An exposed leucine sat on a helix of the target, a NADAR domain-containing protein from Actinomycetes, where two helices of a 69-residue minibinder came to rest. Every structure and every change in binding described here came from computation, not measurement.

Target sequence: MSTTAQIDNFLGEYRFLSNFYPHTIIGAHGIQYPTAEAASQAGKTTDRRERERIAAASTPNEAKRLGQKVTLIPGWNERGRHVVMRAVLRAKFSDPELASRLVLTGEATLVEGNSWHDQFWGDCRCRGSACERVGENWLGQYLMALRMELAG

Starting binder: SLDEMILEYAKDHAEEAKGSPRAEKAVKKFRKKLAKIIKNKQPKKHFPLLQEFNKDFKEAKEADEAEAQ

This is the structural model for those sequences.
């Protein structure tokens, strides 16, 4: 039995770690978001119509695209995105089956490897000049912190 | 599947527990309860069992290590 030292691709059996994984997140005012991606994008705005539009998006990619158009709350880049992502992940992993799956990744380092140049939430592996530095991987860092809290 | 993941977790801890009597007992208890949950198709019971096991295993390993020192 081998223990994985790093999980750096949120696909296959690890797709549940992706913000694109289908799992309903209940947010403010009881609005139901079909994915963590939608819930986090909606957190960018206080405008209820923008939030509902994001919640109704047919795909997480559409939710992300809509999130690029909202009126950002003040301080989004400095603080808001961190606060919202932590809250969204806590809500997602309040589900016992997802909580179990997260804990079962053991002590593996969790990295959101990506090819779409996200160096904040993950670590882009495209090897282009703009992505030469290791990404900050805040998604992976918050998942590992939550895993430790849930492990008991 | 979740069943496959938690069974592998149990196997990894069984390997880690070799030579640690209290840890081996904790793993045996965990595997027995896990088998019932899988047989009864009760996946929502995995998380509380996993937390119970993590606590029991950590305490058992610490006690075995303390006794060996």
């Amino acid at each position: 039995m081998s223990t994985t030292a790093q999980i750096d691709n949120f696909l296959g059996e690890y797709r549940f770690l992706s913000n694109f994984y289908p799992h309903t997140i209940i947010g403010a005012h009881g609005i139901q978001y079909p994915t963590a991606e939608a819930a986090s994008q909606a957190g960018k705005t206080t405008d209820r119509r923008e939030r509902e539009r994001i919640a109704a998006a047919s795909t997480p990619n559409e939710a992300k695209r809509l999130g690029q158009k909202v009126t950002l709350i003040p301080g989004w880049n400095e603080r808001g995105r961190h606060v919202v992502m932590r809250a969204v992940l806590r809500a997602k992993f309040s589900d016992p089956e997802l909580a179990s799956r997260l804990v079962l990744t053991g002590e593996a380092t969790l990295v959101e490897g990506n090819s779409w140049h996200d160096q904040f939430w993950g670590d882009c592996r495209c090897r282009g000049s703009a992505c030469e530095r290791v990404g900050e991987n805040w998604l992976g860092q918050y998942l590992m912190a939550l895993r430790m809290e849930l492990a008991g | 599947s979740l069943d496959e993941m938690i069974l592998e977790y149990a196997k990894d801890h069984a390997e880690e527990a070799k030579g640690s009597p209290r840890a081996e007992k904790a793993v045996k208890k965990f595997r027995k309860k896990l088998a019932k949950i899988i047989k009864n198709k009760q996946p929502k019971k995995h998380f509380p069992l996993l937390q119970e096991f993590n606590k029991d295993f950590k305490e058992a390993k610490e006690a075995d290590e303390a006794e060996a020192q």

That leucine was the target's Leu104. From the binder's first helix, Met5, Ile6 and Tyr9 gathered around it, while Leu2 lay against target Glu97, Ser100 and Arg101. From the third helix, Leu50 also reached the leucine, Phe47 covered a neighbouring patch, and Gln51 and Asn54 hydrogen-bonded to the target's backbone near its C-terminus. This design was the first running best.

With F47Y/N54F, the complex was predicted to be far less stable. Binder Phe47 had rested on target Pro96, Ala99, Ser100 and Leu150, and binder Asn54 had bonded to the backbone of target Ala151. The candidate could not be placed reliably. An added hydroxyl at 47 or a lost amide at 54 could have been responsible.

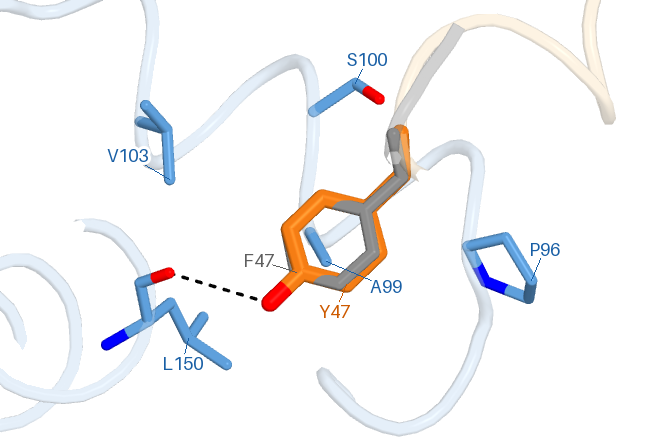
F47Y beside target Pro96, Ala99, Ser100, Val103 and Leu150, with the old side chain gray, the new one orange and target residues blue. The close-ups each come from a single predicted structure, whose polar contacts are dashed; only those that persist from model to model count as bonds in the text.

Predicted affinity for E8K/F47L improved. Binder Leu47 covered less than the ring had, but kept target Ala99 and the backbone hydrogen bond to Ser100. Binder position 8 left target Met1 and only grazed Thr3, while binder Glu16 picked up Met1. Leucine may have fitted more easily, though neither mutation was tested alone. Both were carried forward.

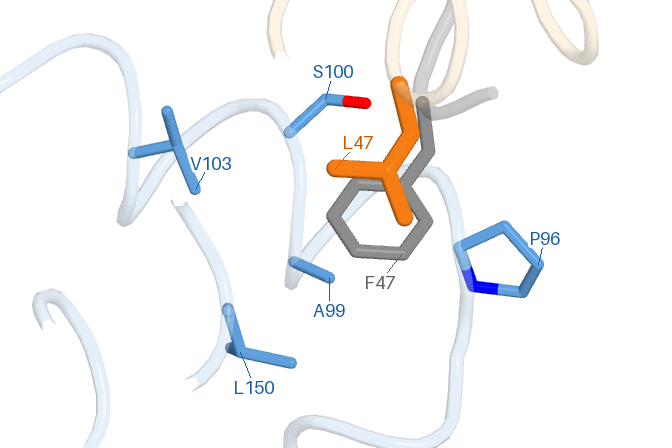
F47L beside target Pro96, Ala99, Ser100, Val103 and Leu150.

In terms of modelled binding, M5E/Q51K made the binder far inferior to the running best. Binder Met5 had lain against target Arg101 and Leu104, which glutamate hardly reached. Binder Lys51 leaned on target Leu150 without glutamine's hydrogen bond to its backbone. Nonpolar packing and a polar link suffered together, so the blame could not be divided.

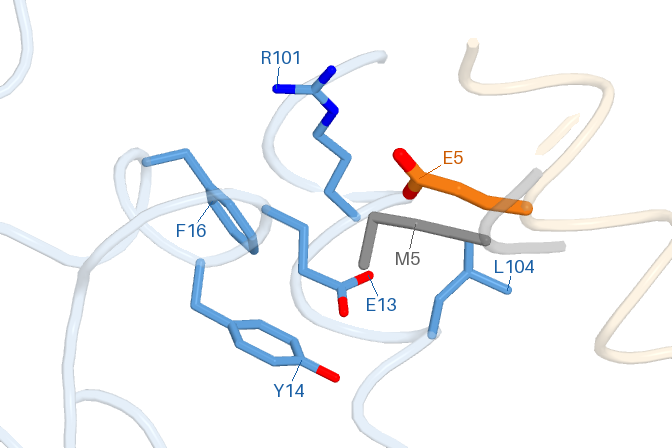
M5E with target Glu13, Tyr14, Phe16, Arg101 and Leu104.

The D12E candidate's computed affinity was roughly maintained. Binder Asp12 had only brushed target Ser2 and Thr3, and the longer glutamate found no lasting partner. Exchanging one acid for another at the rim probably mattered little, and the mutation was not kept.

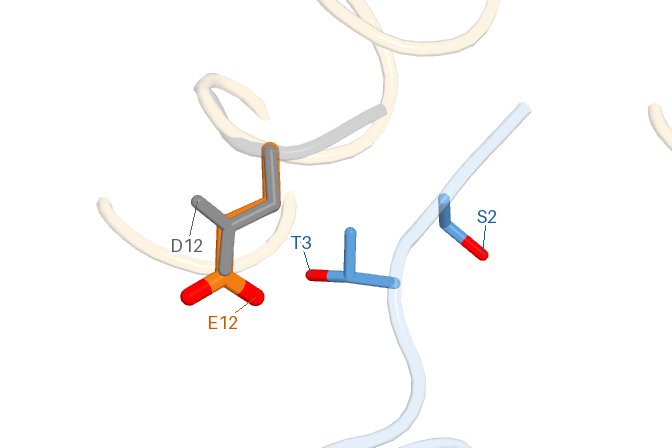
D12E near target Ser2 and Thr3.

When L47N was tried, binding dropped sharply, per the model. Binder Leu47 had sat against target Ala99, with a backbone hydrogen bond to Ser100. With asparagine the binder lay differently, and this residue only skimmed target Glu97, Ser100 and Arg101. Since the two side chains are similar in size, polarity was the likely problem.

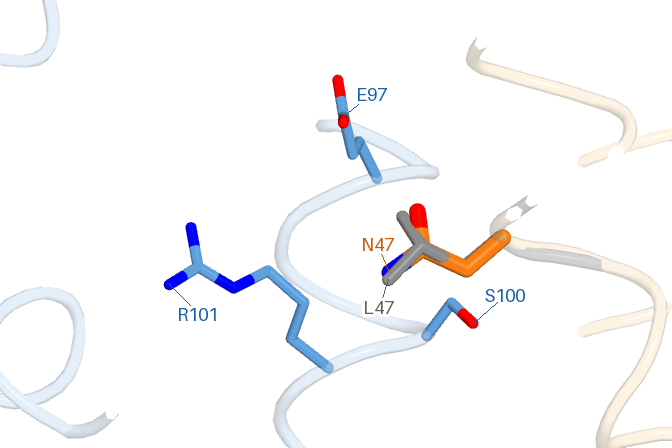
L47N near target Glu97, Ser100 and Arg101, with the old binder laid onto the new pose.

The predicted interaction made by M5D/H13Q lost much of its strength against the running best. No convincing arrangement of the complex emerged. Binder His13 had held no regular contact, whereas Met5 had covered target Arg101 and Leu104. A short, charged aspartate beside that leucine was thus the more plausible cause, although the pairing left this unproven.

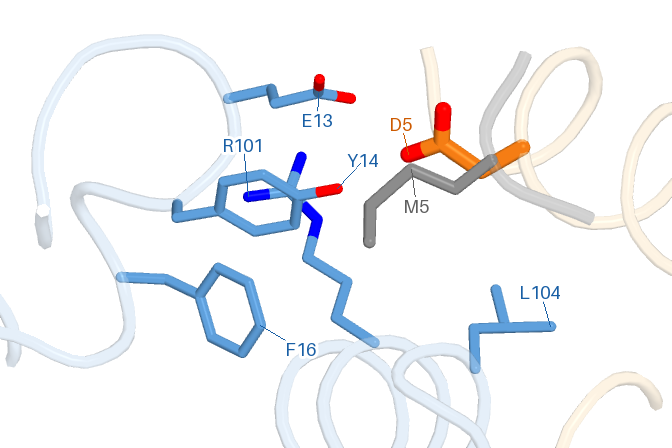
M5D with target Glu13, Tyr14, Phe16, Arg101 and Leu104.

Once the binder acquired N54D, the complex was expected to be far less stable. Both side chains made only glancing contact with target Val103 and Ala151, and elsewhere binder Glu16 lost target Met1. These contacts hardly explained so large a fall. Perhaps aspartate, negative and unable to donate a hydrogen bond, was unwelcome near the target's backbone carbonyls.

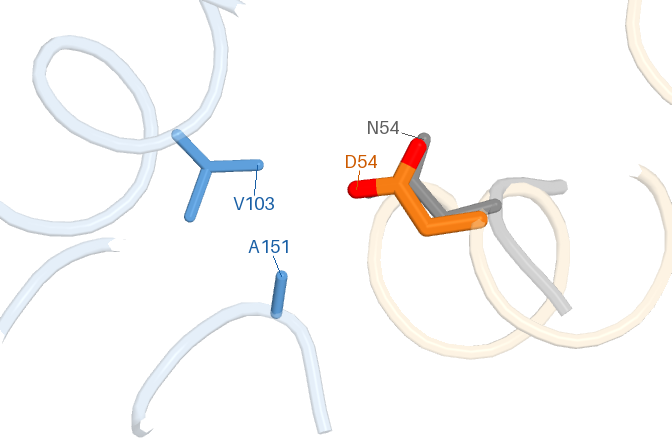
N54D beside target Val103 and Ala151.

For K58R, modelled affinity improved. Binder Lys58 had lacked a stable partner, but arginine hydrogen-bonded to the backbone of target Gly152, and binder Gln51 settled against that glycine too. The guanidinium group's reach and multiple donors may have suited the end of the target chain. This candidate became the running best.

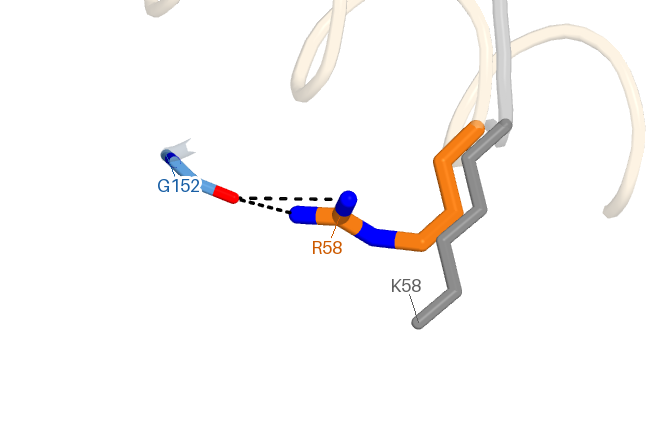
K58R beside target Gly152.

As for predicted binding, A23M left the binder about on par with the running best. Position 23 lay on the binder's second helix, where neither alanine nor methionine engaged the target. The extra nonpolar bulk apparently had nothing on the target to cover, and alanine stayed.

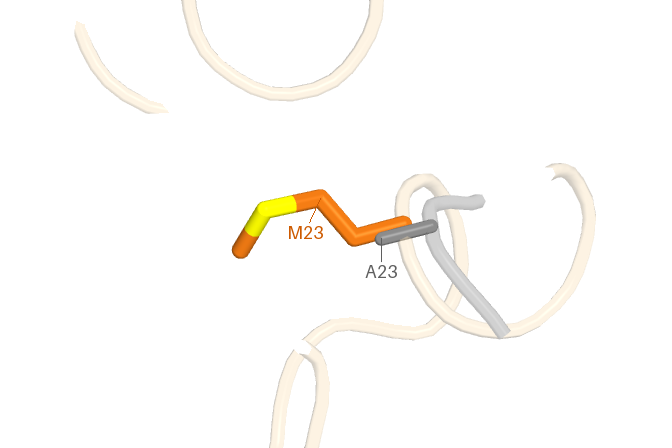
A23M, with no target residue close enough to be drawn.

The M5Q candidate's expected affinity was about unchanged. Glutamine sat more loosely on target Arg101 and Leu104 than methionine had, and binder Leu47 lost its backbone hydrogen bond to target Ser100. The contacts alone would have suggested a cost. A long, neutral side chain may have been an adequate substitute, whereas the acids had appeared only in paired mutations that fared badly. Binder Met5 was retained.

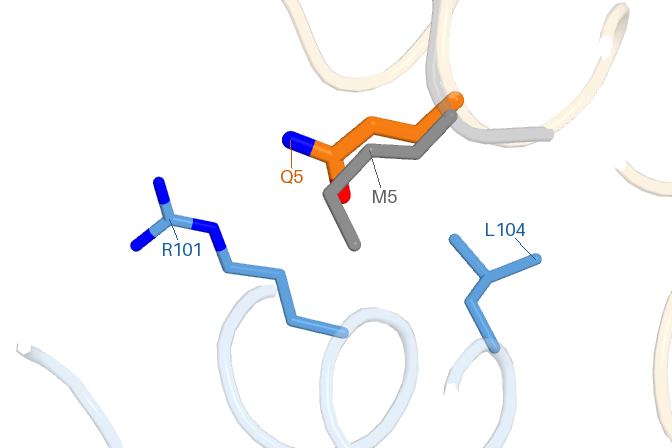
M5Q beside target Arg101 and Leu104.

E16M was tried, and binding held about steady, per the model. In the running best, Glu16 on the binder's first helix no longer touched the target consistently, and neither did methionine in its place. Its earlier contact with target Met1 was probably incidental, and the mutation was left behind.

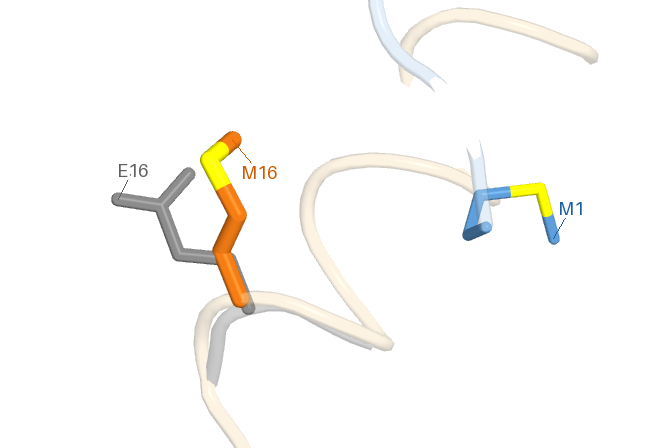
E16M near target Met1.

The computed interaction made by Y9G/L50N was far weaker than that of the running best. Binder Tyr9 had pressed on target Leu104, and binder Leu50 on target Val103 and Leu104. Without them, no dependable placement was found. Glycine removes a side chain and can loosen a helix, while asparagine is a poor partner for a nonpolar patch, so either or both could have done the damage.

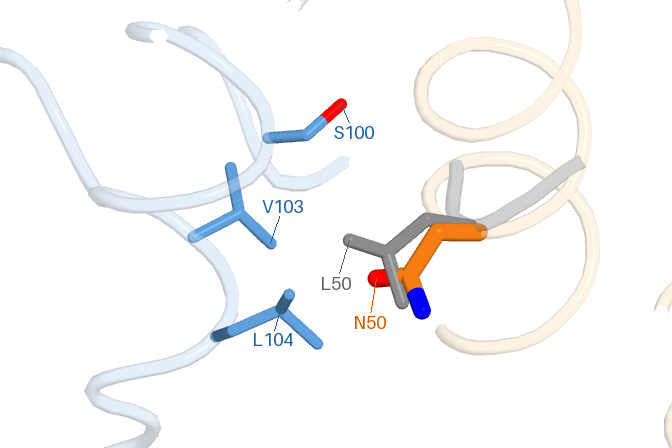
L50N near target Ser100, Val103 and Leu104, with the candidate laid onto the earlier design's pose.

With Q51E, the complex was predicted to be much less stable. Binder Gln51 had hydrogen-bonded to the backbone of target Leu150 and rested on Ala151 and Gly152. With glutamate the binder shifted, leaving this residue only faintly in touch with target Glu97. Glutamate has nearly glutamine's shape but carries a charge and lacks the amide NH2, which suggested that the site needed a neutral donor.

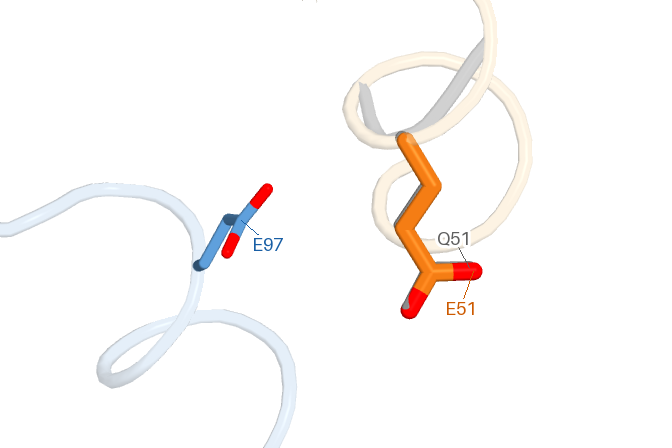
Q51E near target Glu97, with the old binder laid onto the new pose.

Modelled affinity for Q51S was severely compromised. The bond to target Leu150 and the packing on Ala151 and Gly152 again disappeared, and serine merely grazed target Glu97 in an altered pose. Serine is neutral and can donate a hydrogen bond, so glutamine's length probably mattered as well.

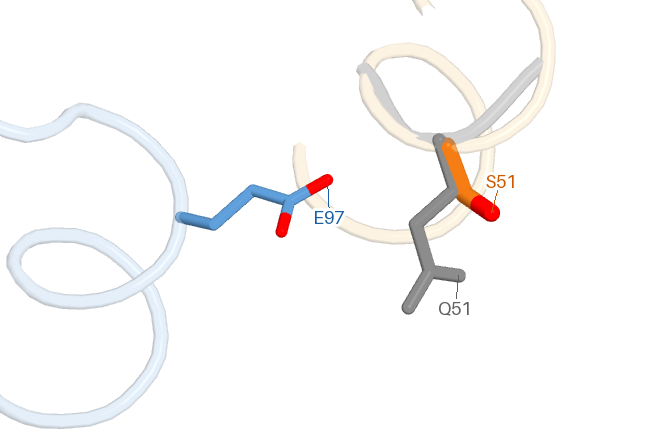
Q51S near target Glu97, with the old binder laid onto the new pose.

In terms of predicted binding, I6A made the binder superior to the running best. Alanine nestled against target Leu104, as isoleucine had, while binder Arg58 lost its hydrogen bond to target Gly152. The contacts did not account for the gain. Alanine may have eased crowding around the leucine, and it favors a helix more than beta-branched isoleucine does. The mutation was carried forward.

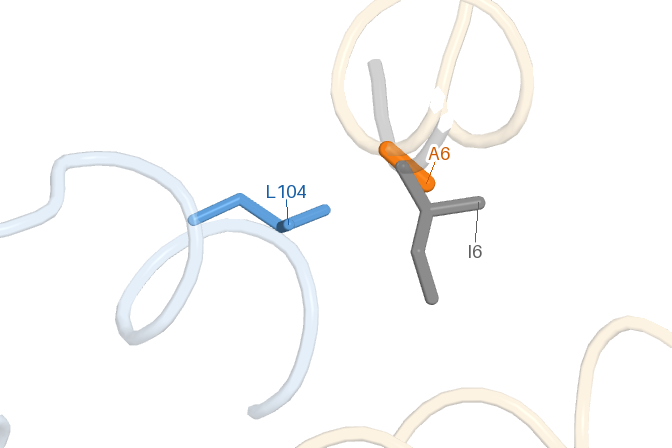
I6A beside target Leu104.

The N54K candidate's computed affinity decreased greatly. In the running best, binder Asn54 had bonded to the backbone of target Ala151. Lysine instead formed a salt bridge with target Glu97, with the binder repositioned. An attractive new charge pair seemingly could not repay the loss of the original arrangement.

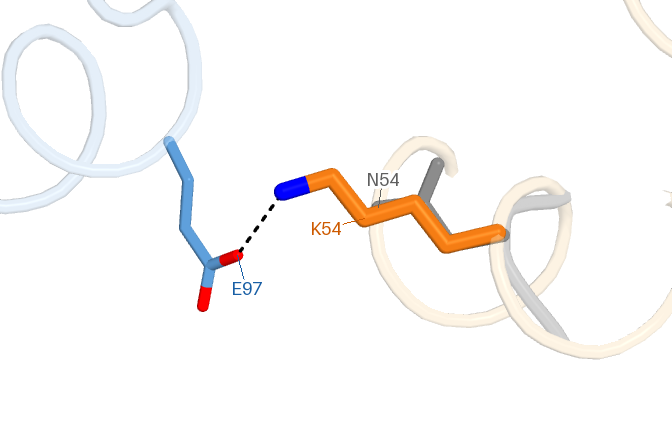
N54K near target Glu97, with the old binder laid onto the new pose.

When Q51K was tried alone, binding dropped, per the model. Binder Gln51 had bonded to the backbone of target Leu150 and lain against Gly152, whereas lysine only brushed target Leu150 and Ala151. Lysine is long and can donate hydrogen bonds, so the loss pointed to the geometry and neutrality of the amide. Glutamine stayed.

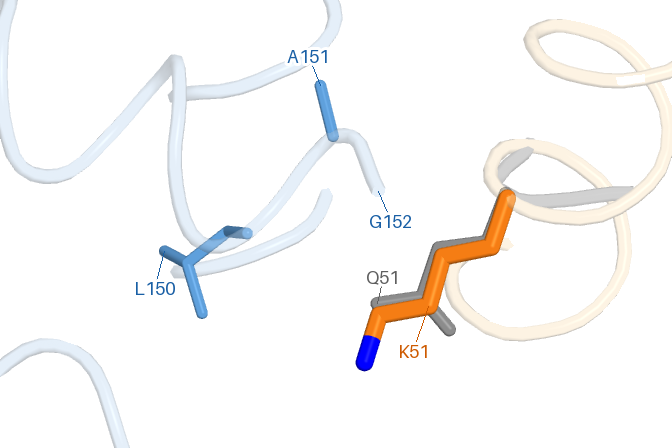
Q51K beside target Leu150, Ala151 and Gly152.

The best design overall carried I6A/E8K/F47L/K58R. It was predicted to bind far better than the start, and its interface was modelled with confidence.

Final binder: SLDEMALKYAKDHAEEAKGSPRAEKAVKKFRKKLAKIIKNKQPKKHLPLLQEFNKDFREAKEADEAEAQ

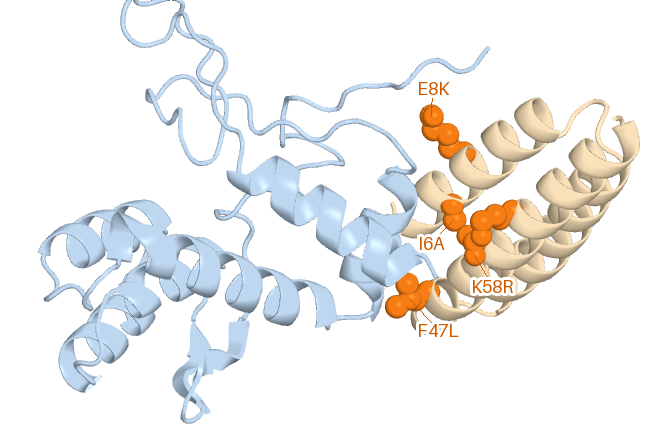
The final complex, with the target pale blue, the binder pale orange and the side chains that differ from the start as orange spheres.

The predictions favored a binder that surrounded target Leu104 with largely nonpolar side chains: Met5, Ala6, Tyr9 and Leu50, with Leu2 alongside on the same target helix. Binder position 6 did better with a small residue, and position 5 tolerated neutral glutamine. Tyr9 and Leu50 were only changed together, and Leu2 was never varied. At binder position 47, beside target Ala99 and Ser100, nonpolar leucine was strongly preferred to asparagine.

They also favored neutral amides facing the target's C-terminal backbone, with binder Gln51 bonding to target Leu150 and binder Asn54 to target Ala151. Every candidate that replaced either amide fared worse. Arginine at binder position 58 helped, though its hydrogen bond did not persist, while the mutations at 12, 16 and 23 made little difference. The predictions argued against charge at 51 or 54, a short side chain at 51, and short polar or acidic residues in the nonpolar patch.